The binder covers a patch of loops and short helical stretches on a cupredoxin domain-containing protein from Castellaniella. The surface mixes nonpolar side chains with exposed backbone and several charged residues.

Target sequence: MPAHAPAHTPAHAQEHAQPERVIEIAMDDAMRFHPDRIPVRPGETVRLRLHNAGRLAHEFVLGKPDEILAHAQEMRAHPGMPAHHEANALTLEPGRSGELVWTFAQPGTLDFACTIPGHYEAGMRGRFLIE

Starting binder, a 70-residue helical minibinder: QIKEFFKELFKEFGFENFSKEEKKEVLELVLLFFNRLIENGGSGMSIDEIIENFYMFLKALLEYFVKRRR

In silico complex, binder last:
């Protein structure tokens, strides 16, 4: 599976940046990410290891706050629409795990959320702090 | 009107035919959802917004149970 890693081709095709830091994030049926505020450095490439500890399916969608809000509103209005940013998103069934590799290029913040209807609105959101 | 809206939702997914265990599970998940909703920001939401959010959550929840295994 080629990761849509920022700035890199699939690992087997070229020499790539070493896996840097692994960040583990759990999702649960209390509409929470653990942790939900994560400091990272500009330019850092991380392996995000996600685990769904709940009994419901959950999503991990990365983006700017306005982009995530718009996507959540779209999902409410058009149930069944697929995620538009597959490289930045992962849907996990109960008990399953998955990974995303991501490079945080610019200082600032980058949000993540579950956009399954009702979950986002209940506050199933988090944030990377890129400092 | 609101009562009928939720009544039709339960009928759509056959909730009356859920097992006792499944009904308990739905209740538990609904309680977790409301607890988080209140904790996170219910102070800024109208009653209509709360009802709409709950409807969407409940619909997805019931659909999940139907797909999972009856």
């Amino acid at each position: 599976m080629p990761a849509h890693a920022p700035a890199h081709t699939p690992a087997h095709a070229q020499e790539h940046a070493q896996p840097e830091r692994v960040i583990e994030i759990a999702m649960d049926d209390a509409m929470r990410f653990h942790p939900d505020r994560i400091p990272v450095r500009p330019g850092e490439t991380v392996r995000l290891r996600l685990h769904n500890a709940g009994r419901l399916a959950h999503e991990f969608v990365l983006g700017k706050p306005d982009e995530i809000l718009a996507h959540a509103q779209e999902m409410r209005a058009h149930p069944g629409m697929p995620a538009h940013h597959e490289a930045n998103a992962l849907t996990l069934e109960p008990g399953r795990s998955g990974e995303l590799v991501w490079t945080f290029a610019q200082p600032g913040t980058l949000d993540f959320a579950c956009t399954i209807p009702g979950h986002y609105e209940a506050g199933m959101r988090g944030r990377f702090l890129i400092e | 009107q609101i009562k009928e809206f939720f009544k039709e939702l339960f009928k759509e997914f056959g909730f009356e035919n859920f097992s006792k265990e499944e009904k308990k599970e739905v209740l538990e998940l609904v309680l977790l959802f409301f607890n988080r909703l209140i904790e996170n920001g219910g102070s800024g939401m109208s009653i209509d917004e709360i009802i709409e959010n709950f409807y969407m959550f409940l619909k997805a929840l019931l659909e999940y149970f139907v797909k999972r295994r009856r």

The binder's second helix lies across target residues D29 to R32 and A122, while its third runs past target R55, L56, R76 and P117 to E121. All structures and binding effects here are computed, and only experiments could confirm them. Each mutant is made from and compared with the baseline, the best design up to that point.

## Position 60

Is A60→Q a stronger binder, a weaker binder or no different? Stronger, by prediction. In the third helix, alanine only grazes target P117. Glutamine reaches target I116 and hydrogen-bonds to H119, although binder F57 loses its contact with that histidine. The longer, polar side chain probably helps by spanning a gap that alanine leaves open. This mutant becomes the baseline.

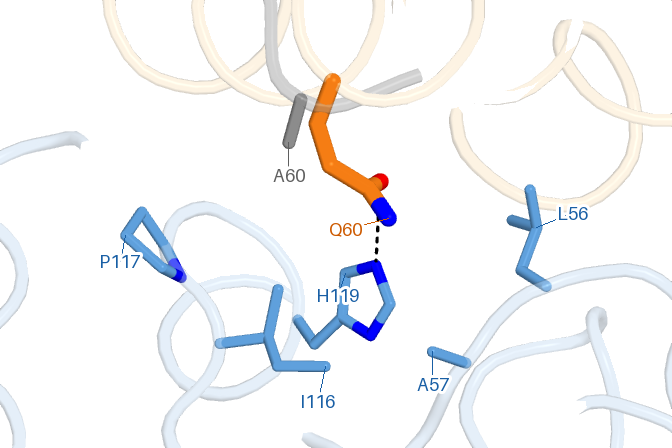
A60→Q near target I116, P117 and H119, with the old side chain gray, the new one orange and target residues blue. Only one of the repeated predictions is pictured each time, with dashes for its possible hydrogen bonds; the description keeps to bonds found in a majority of the models.

## Positions 32 and 64

How does L32→I/Y64→S affect binding? Favourably: predicted binding improves. In the second helix, isoleucine keeps leucine's contact with target A30 but not D29. In the third, serine rests against target R55, whereas tyrosine lay on L56 and P94. Binder R36 also trades some packing for hydrogen bonds to the backbone of target A30 and A122, which may contribute. Neither substitution can be credited alone, and both are carried forward.

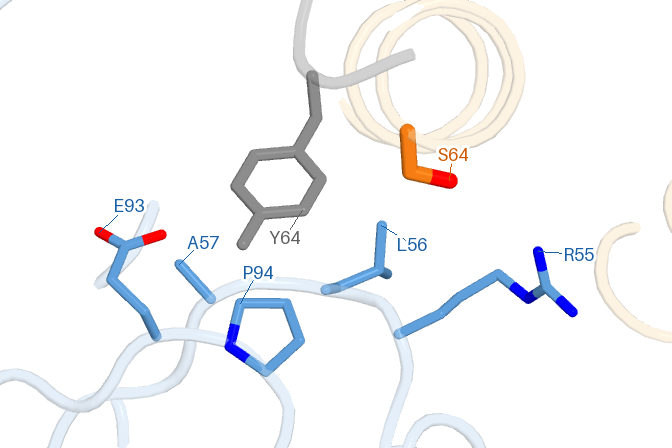
Y64→S near target R55, L56 and P94.

## Positions 32 and 52

Gain, loss or no change from I32→Y/E52→Q? A predicted loss. Tyrosine stays on target A30 and adds a hydrogen bond to target R32, but binder R36 loses its bond to the A30 backbone. Neutral glutamine gives up the salt bridge from binder E52 to target R76. Either cost could outweigh the new bond, and the baseline stands.

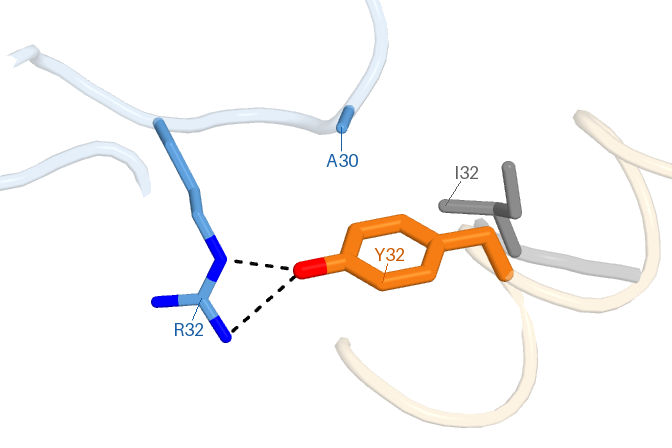
I32→Y beside target A30 and R32.

## Positions 41, 61 and 65

Does G41→A/L61→V/F65→I make binding stronger, weaker or no different? About the same, as modelled. Valine nestles against target L56, which leucine only brushed, while isoleucine drops phenylalanine's contact with target R55. Alanine in the binder's loop finds no lasting partner. Small gains and losses may cancel, and none of the three is kept.

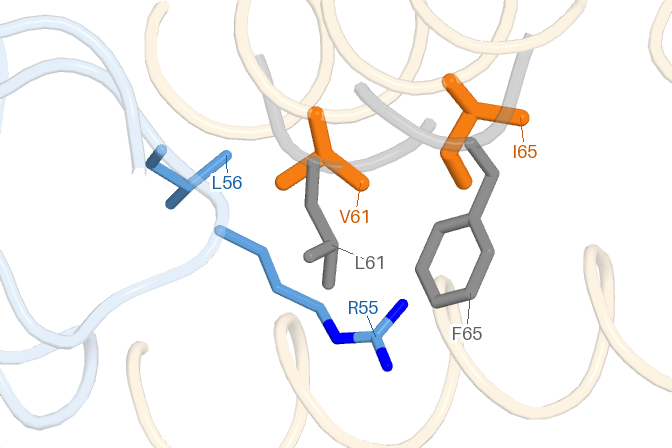
L61→V/F65→I beside target R55 and L56.

## Positions 57 and 68

What does F57→D/R68→D do to binding? Predicted binding suffers badly. Binder D57 hydrogen-bonds to target H119, and D68 turns a like-charge pairing with target R55 into a salt bridge. Yet the binder shifts, and its F33 leaves target M31, G118 and A122. Placing a charge against nonpolar target L56 may cost more than the new bonds repay. The mutant is dropped.

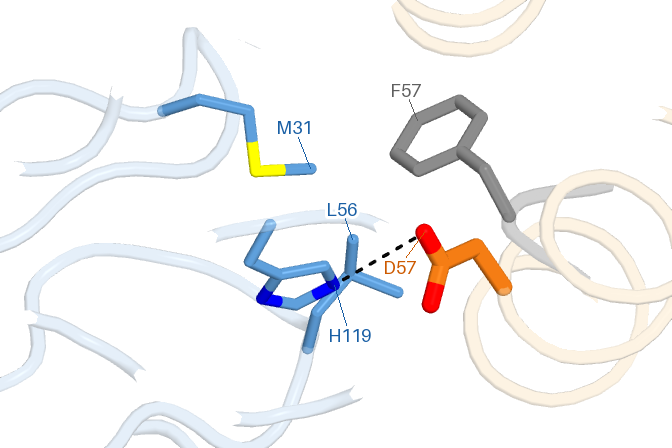
F57→D among target M31, L56 and H119.

## Positions 25 and 36

Is E25→G/R36→Q a gain, a loss or neither? A computed loss. Glycine removes the salt bridge to target R55. Binder R36 hydrogen-bonds to the backbone of target A30, M31, A122 and G123; of these bonds, glutamine keeps only that to A30, while adding one to target R32. The shorter side chain seems unable to tie both target segments together, though either substitution could be responsible. Neither is kept.

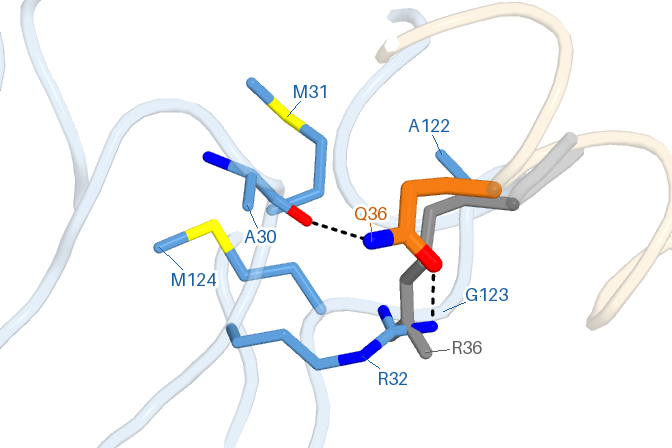
R36→Q between target A30 to R32 and A122 to M124.

## Positions 36 and 53

Stronger, weaker or unchanged: where does R36→I/N53→F fall? Much weaker, by prediction. Isoleucine touches target A30 and A122, but its side chain cannot make arginine's hydrogen bonds. Phenylalanine lies against target R76, G118 and E121, without asparagine's hydrogen bond to R76. Nonpolar contact apparently fails to replace the lost polar bonds, and the baseline stays.

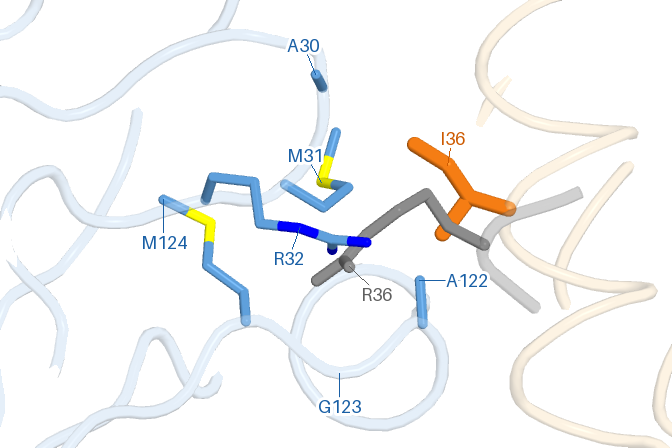
R36→I near target A30, M31, A122 and G123.

## Positions 25, 36 and 65

How does binding respond to E25→W/R36→Q/F65→W? Very unfavourably, in the model. No reliable bound arrangement emerges, so the new contacts are unknown. In the baseline, binder E25 and F65 both engage target R55, while binder R36 holds the target backbone. Disturbing both sites may be too much, and the mutant is set aside.

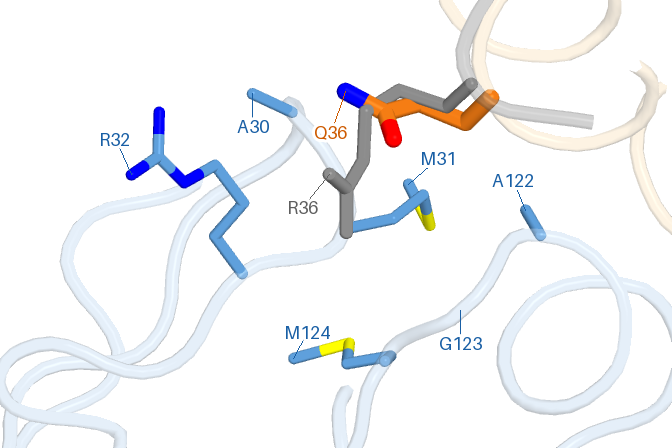
R36→Q with target A30 to R32 and A122 to M124.

## Position 41

Gain, loss or no change from G41→A alone? A large predicted loss. The binder can no longer be placed with confidence, although its loop glycine only skimmed target E121. Glycine permits unusual backbone turns, but the same substitution was tolerated alongside L61→V/F65→I, and the contacts do not explain the difference. Glycine stays.

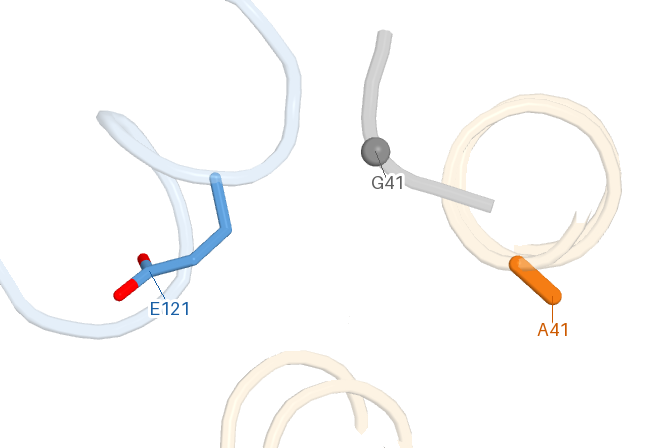
G41→A near target E121, with the mutant laid onto the baseline's pose.

## Position 37

Does L37→N strengthen binding, weaken it or leave it alone? It greatly weakens predicted binding. Leucine in the second helix covers target E121 and A122, whereas asparagine reaches only A122. Binder R36 and N40 both lose hydrogen bonds to the A122 backbone, suggesting that leucine helps seat its neighbours. A salt bridge from binder E39 to target R32 returns but does not make up the loss, so leucine is retained.

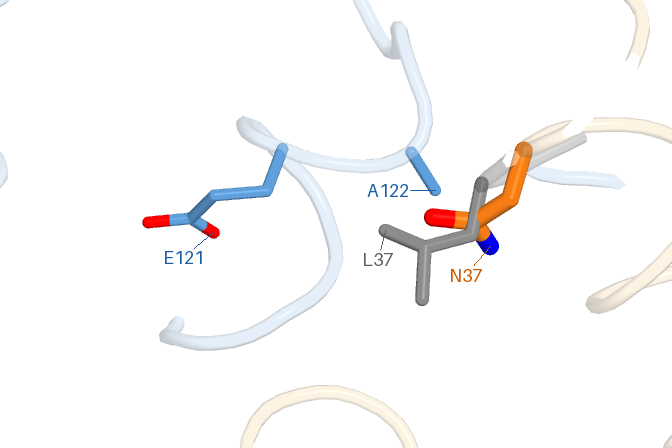
L37→N beside target E121 and A122.

## Positions 44, 49 and 53

What is the effect of G44→K/E49→D/N53→V? Favourable: modelled binding improves. Aspartate forms a salt bridge with target R76, where glutamate had no stable partner. Valine swaps asparagine's hydrogen bond to R76 for packing and still touches target G118 and E121. Binder M56 gains contact with target R76 and P79, while the loop lysine stays free. Meeting both the charge and the hydrocarbon stem of R76 plausibly helps, though no substitution is tested alone. All three enter the baseline.

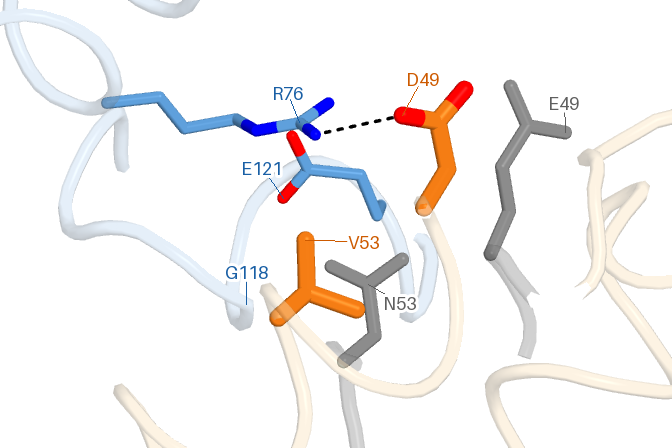
E49→D/N53→V near target R76, G118 and E121.

## Position 27

Does L27→V bring a gain, a loss or no change? Essentially no change is predicted. Neither side chain at this second-helix position makes lasting contact with the target, which probably explains the indifference. The baseline keeps leucine.

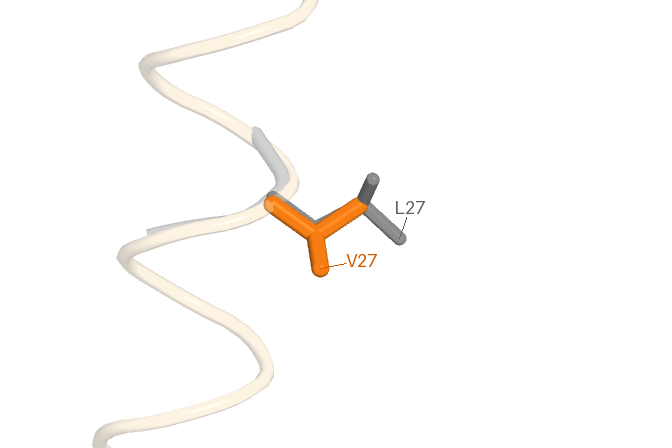
L27→V, with no target residue close enough to draw.

## Positions 4, 35 and 41

Is E4→K/N35→K/G41→A stronger, weaker or much the same? Much the same in predicted binding. Binder positions 4 and 35 engage the target neither before nor after, and alanine only grazes target E121. G41→A is again tolerated in company, so its effect seems to depend on the surrounding sequence. Nothing is carried forward.

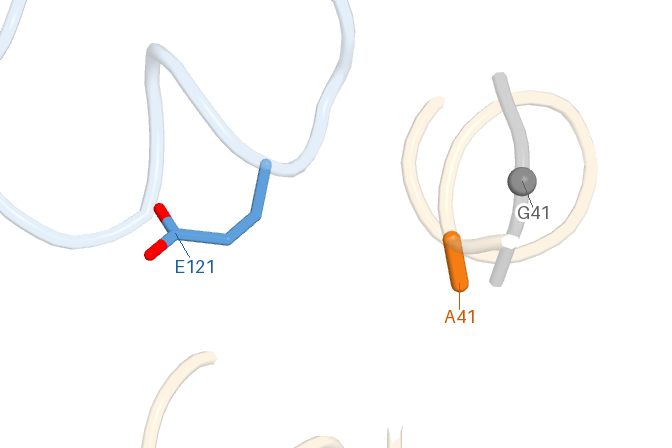
G41→A beside target E121.

## Position 32

How does I32→Y alone affect binding? Unfavourably: computed binding suffers. Isoleucine sits on target A30, while tyrosine here holds no consistent contact. Both mutants carrying this tyrosine fare worse, suggesting that the spot suits a compact aliphatic side chain better than a large ring. Isoleucine remains.

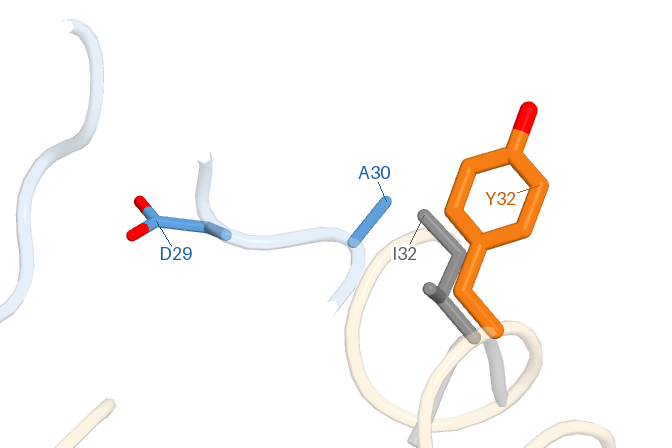
I32→Y near target D29 and A30.

## Positions 57 and 61

Gain, loss or no change from F57→K/L61→Q? A heavy predicted loss. Both original side chains press against target L56, and the mutant has no trustworthy placement on the target. Charged and polar replacements probably break up this hydrophobic cluster, though their separate effects are unknown. The baseline holds.

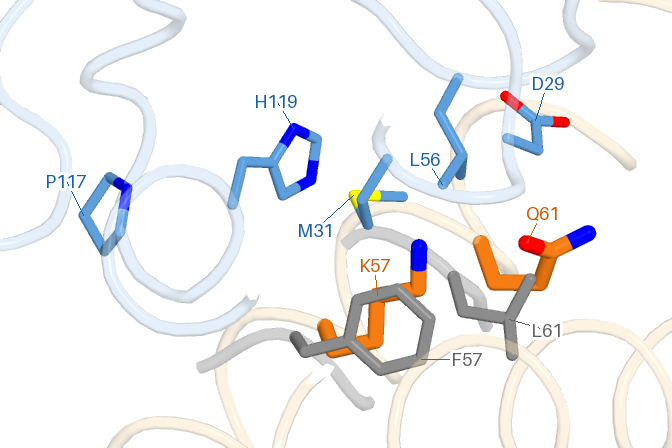
F57→K/L61→Q near target M31, L56 and H119.

## Positions 34, 61 and 69

Where does F34→L/L61→V/R69→N belong: stronger, weaker or unchanged? Predicted binding is about unchanged. Valine preserves leucine's contact with target L56, so a smaller nonpolar side chain appears sufficient. Binder positions 34 and 69 have no regular target partner in either form. These substitutions are not adopted.

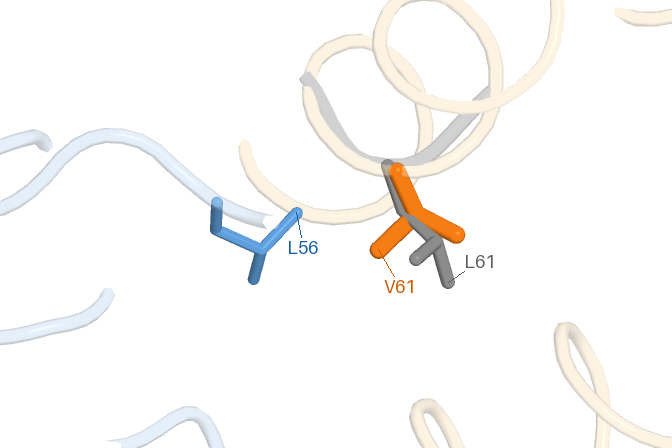
L61→V beside target L56.

## Positions 25, 36 and 60

What does E25→L/R36→L/Q60→S do to binding? It sharply reduces predicted binding. Binder L25 cannot form the salt bridge to target R55, and binder L36 touches target M31 and A122 without arginine's backbone bonds. Serine loses glutamine's hydrogen bonds to target H119 and the A57 backbone. Stripping polar links from three sites probably accounts for the drop, and the mutant is discarded.

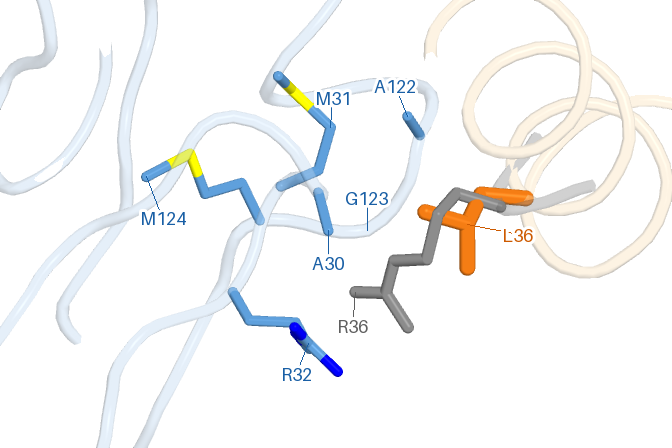
R36→L near target A30, M31, A122 and G123.

## Positions 25, 36 and 68

Is E25→K/R36→Q/R68→E a gain, a loss or neither? A large computed loss, with no dependable bound structure. Glutamate at binder position 68 could relieve repulsion from target R55, but lysine at 25 replaces that arginine's salt-bridge partner with a like charge. Removing binder R36 probably adds to the damage. The baseline is retained.

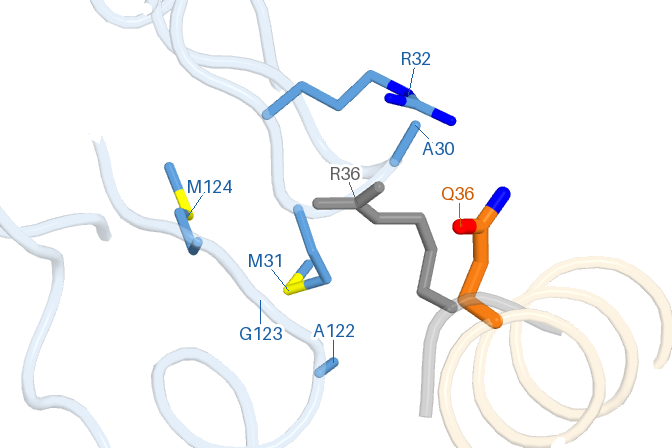
R36→Q near target A30 to R32 and A122 to M124, with the mutant laid onto the baseline's pose.

## The resulting design

The best design overall carries L32→I/G44→K/E49→D/N53→V/A60→Q/Y64→S. It is predicted to bind far better than the starting binder, with a confidently modelled interface.

Final sequence: QIKEFFKELFKEFGFENFSKEEKKEVLELVLIFFNRLIENGGSKMSIDDIIEVFYMFLKQLLESFVKRRR

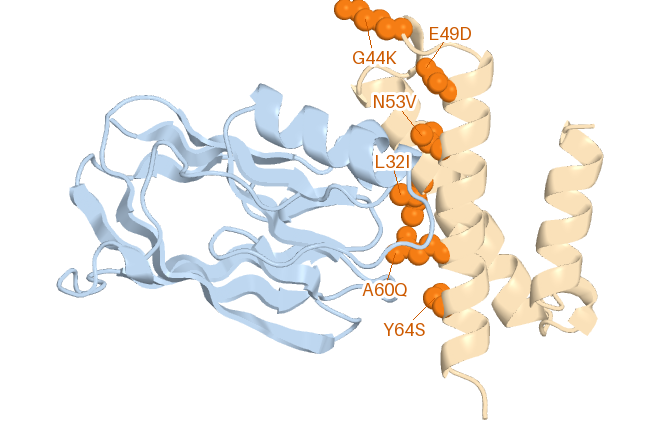
The whole final complex, with the target pale blue, the binder pale orange and side chains that differ from the start as orange spheres.

On the binder's second helix, the predictions favour arginine at 36, bonding to the backbone of target A30, M31, A122 and G123. Every mutant replacing it fares worse, although each carries other substitutions too. Around it, they favour nonpolar support: I32 on target A30, F33 on target G118 and A122, and L37 on target E121.

On the third helix, they favour glutamine at 60, reaching target H119 and the A57 backbone, and hydrophobic side chains at 57 and 61 against target L56. Acidic residues meet the target's arginines: binder E25 pairs with R55, E39 with R32, and D49 and E52 with R76, which binder V53 and M56 also flank.

The predictions argue against charged or polar replacements in the binder's 57 and 61 pair, tyrosine at 32 and asparagine at 37, and they make glycine the safer choice at 41. An added hydrogen bond or salt bridge is no assurance of better predicted binding when existing packing or backbone bonds are lost along the way.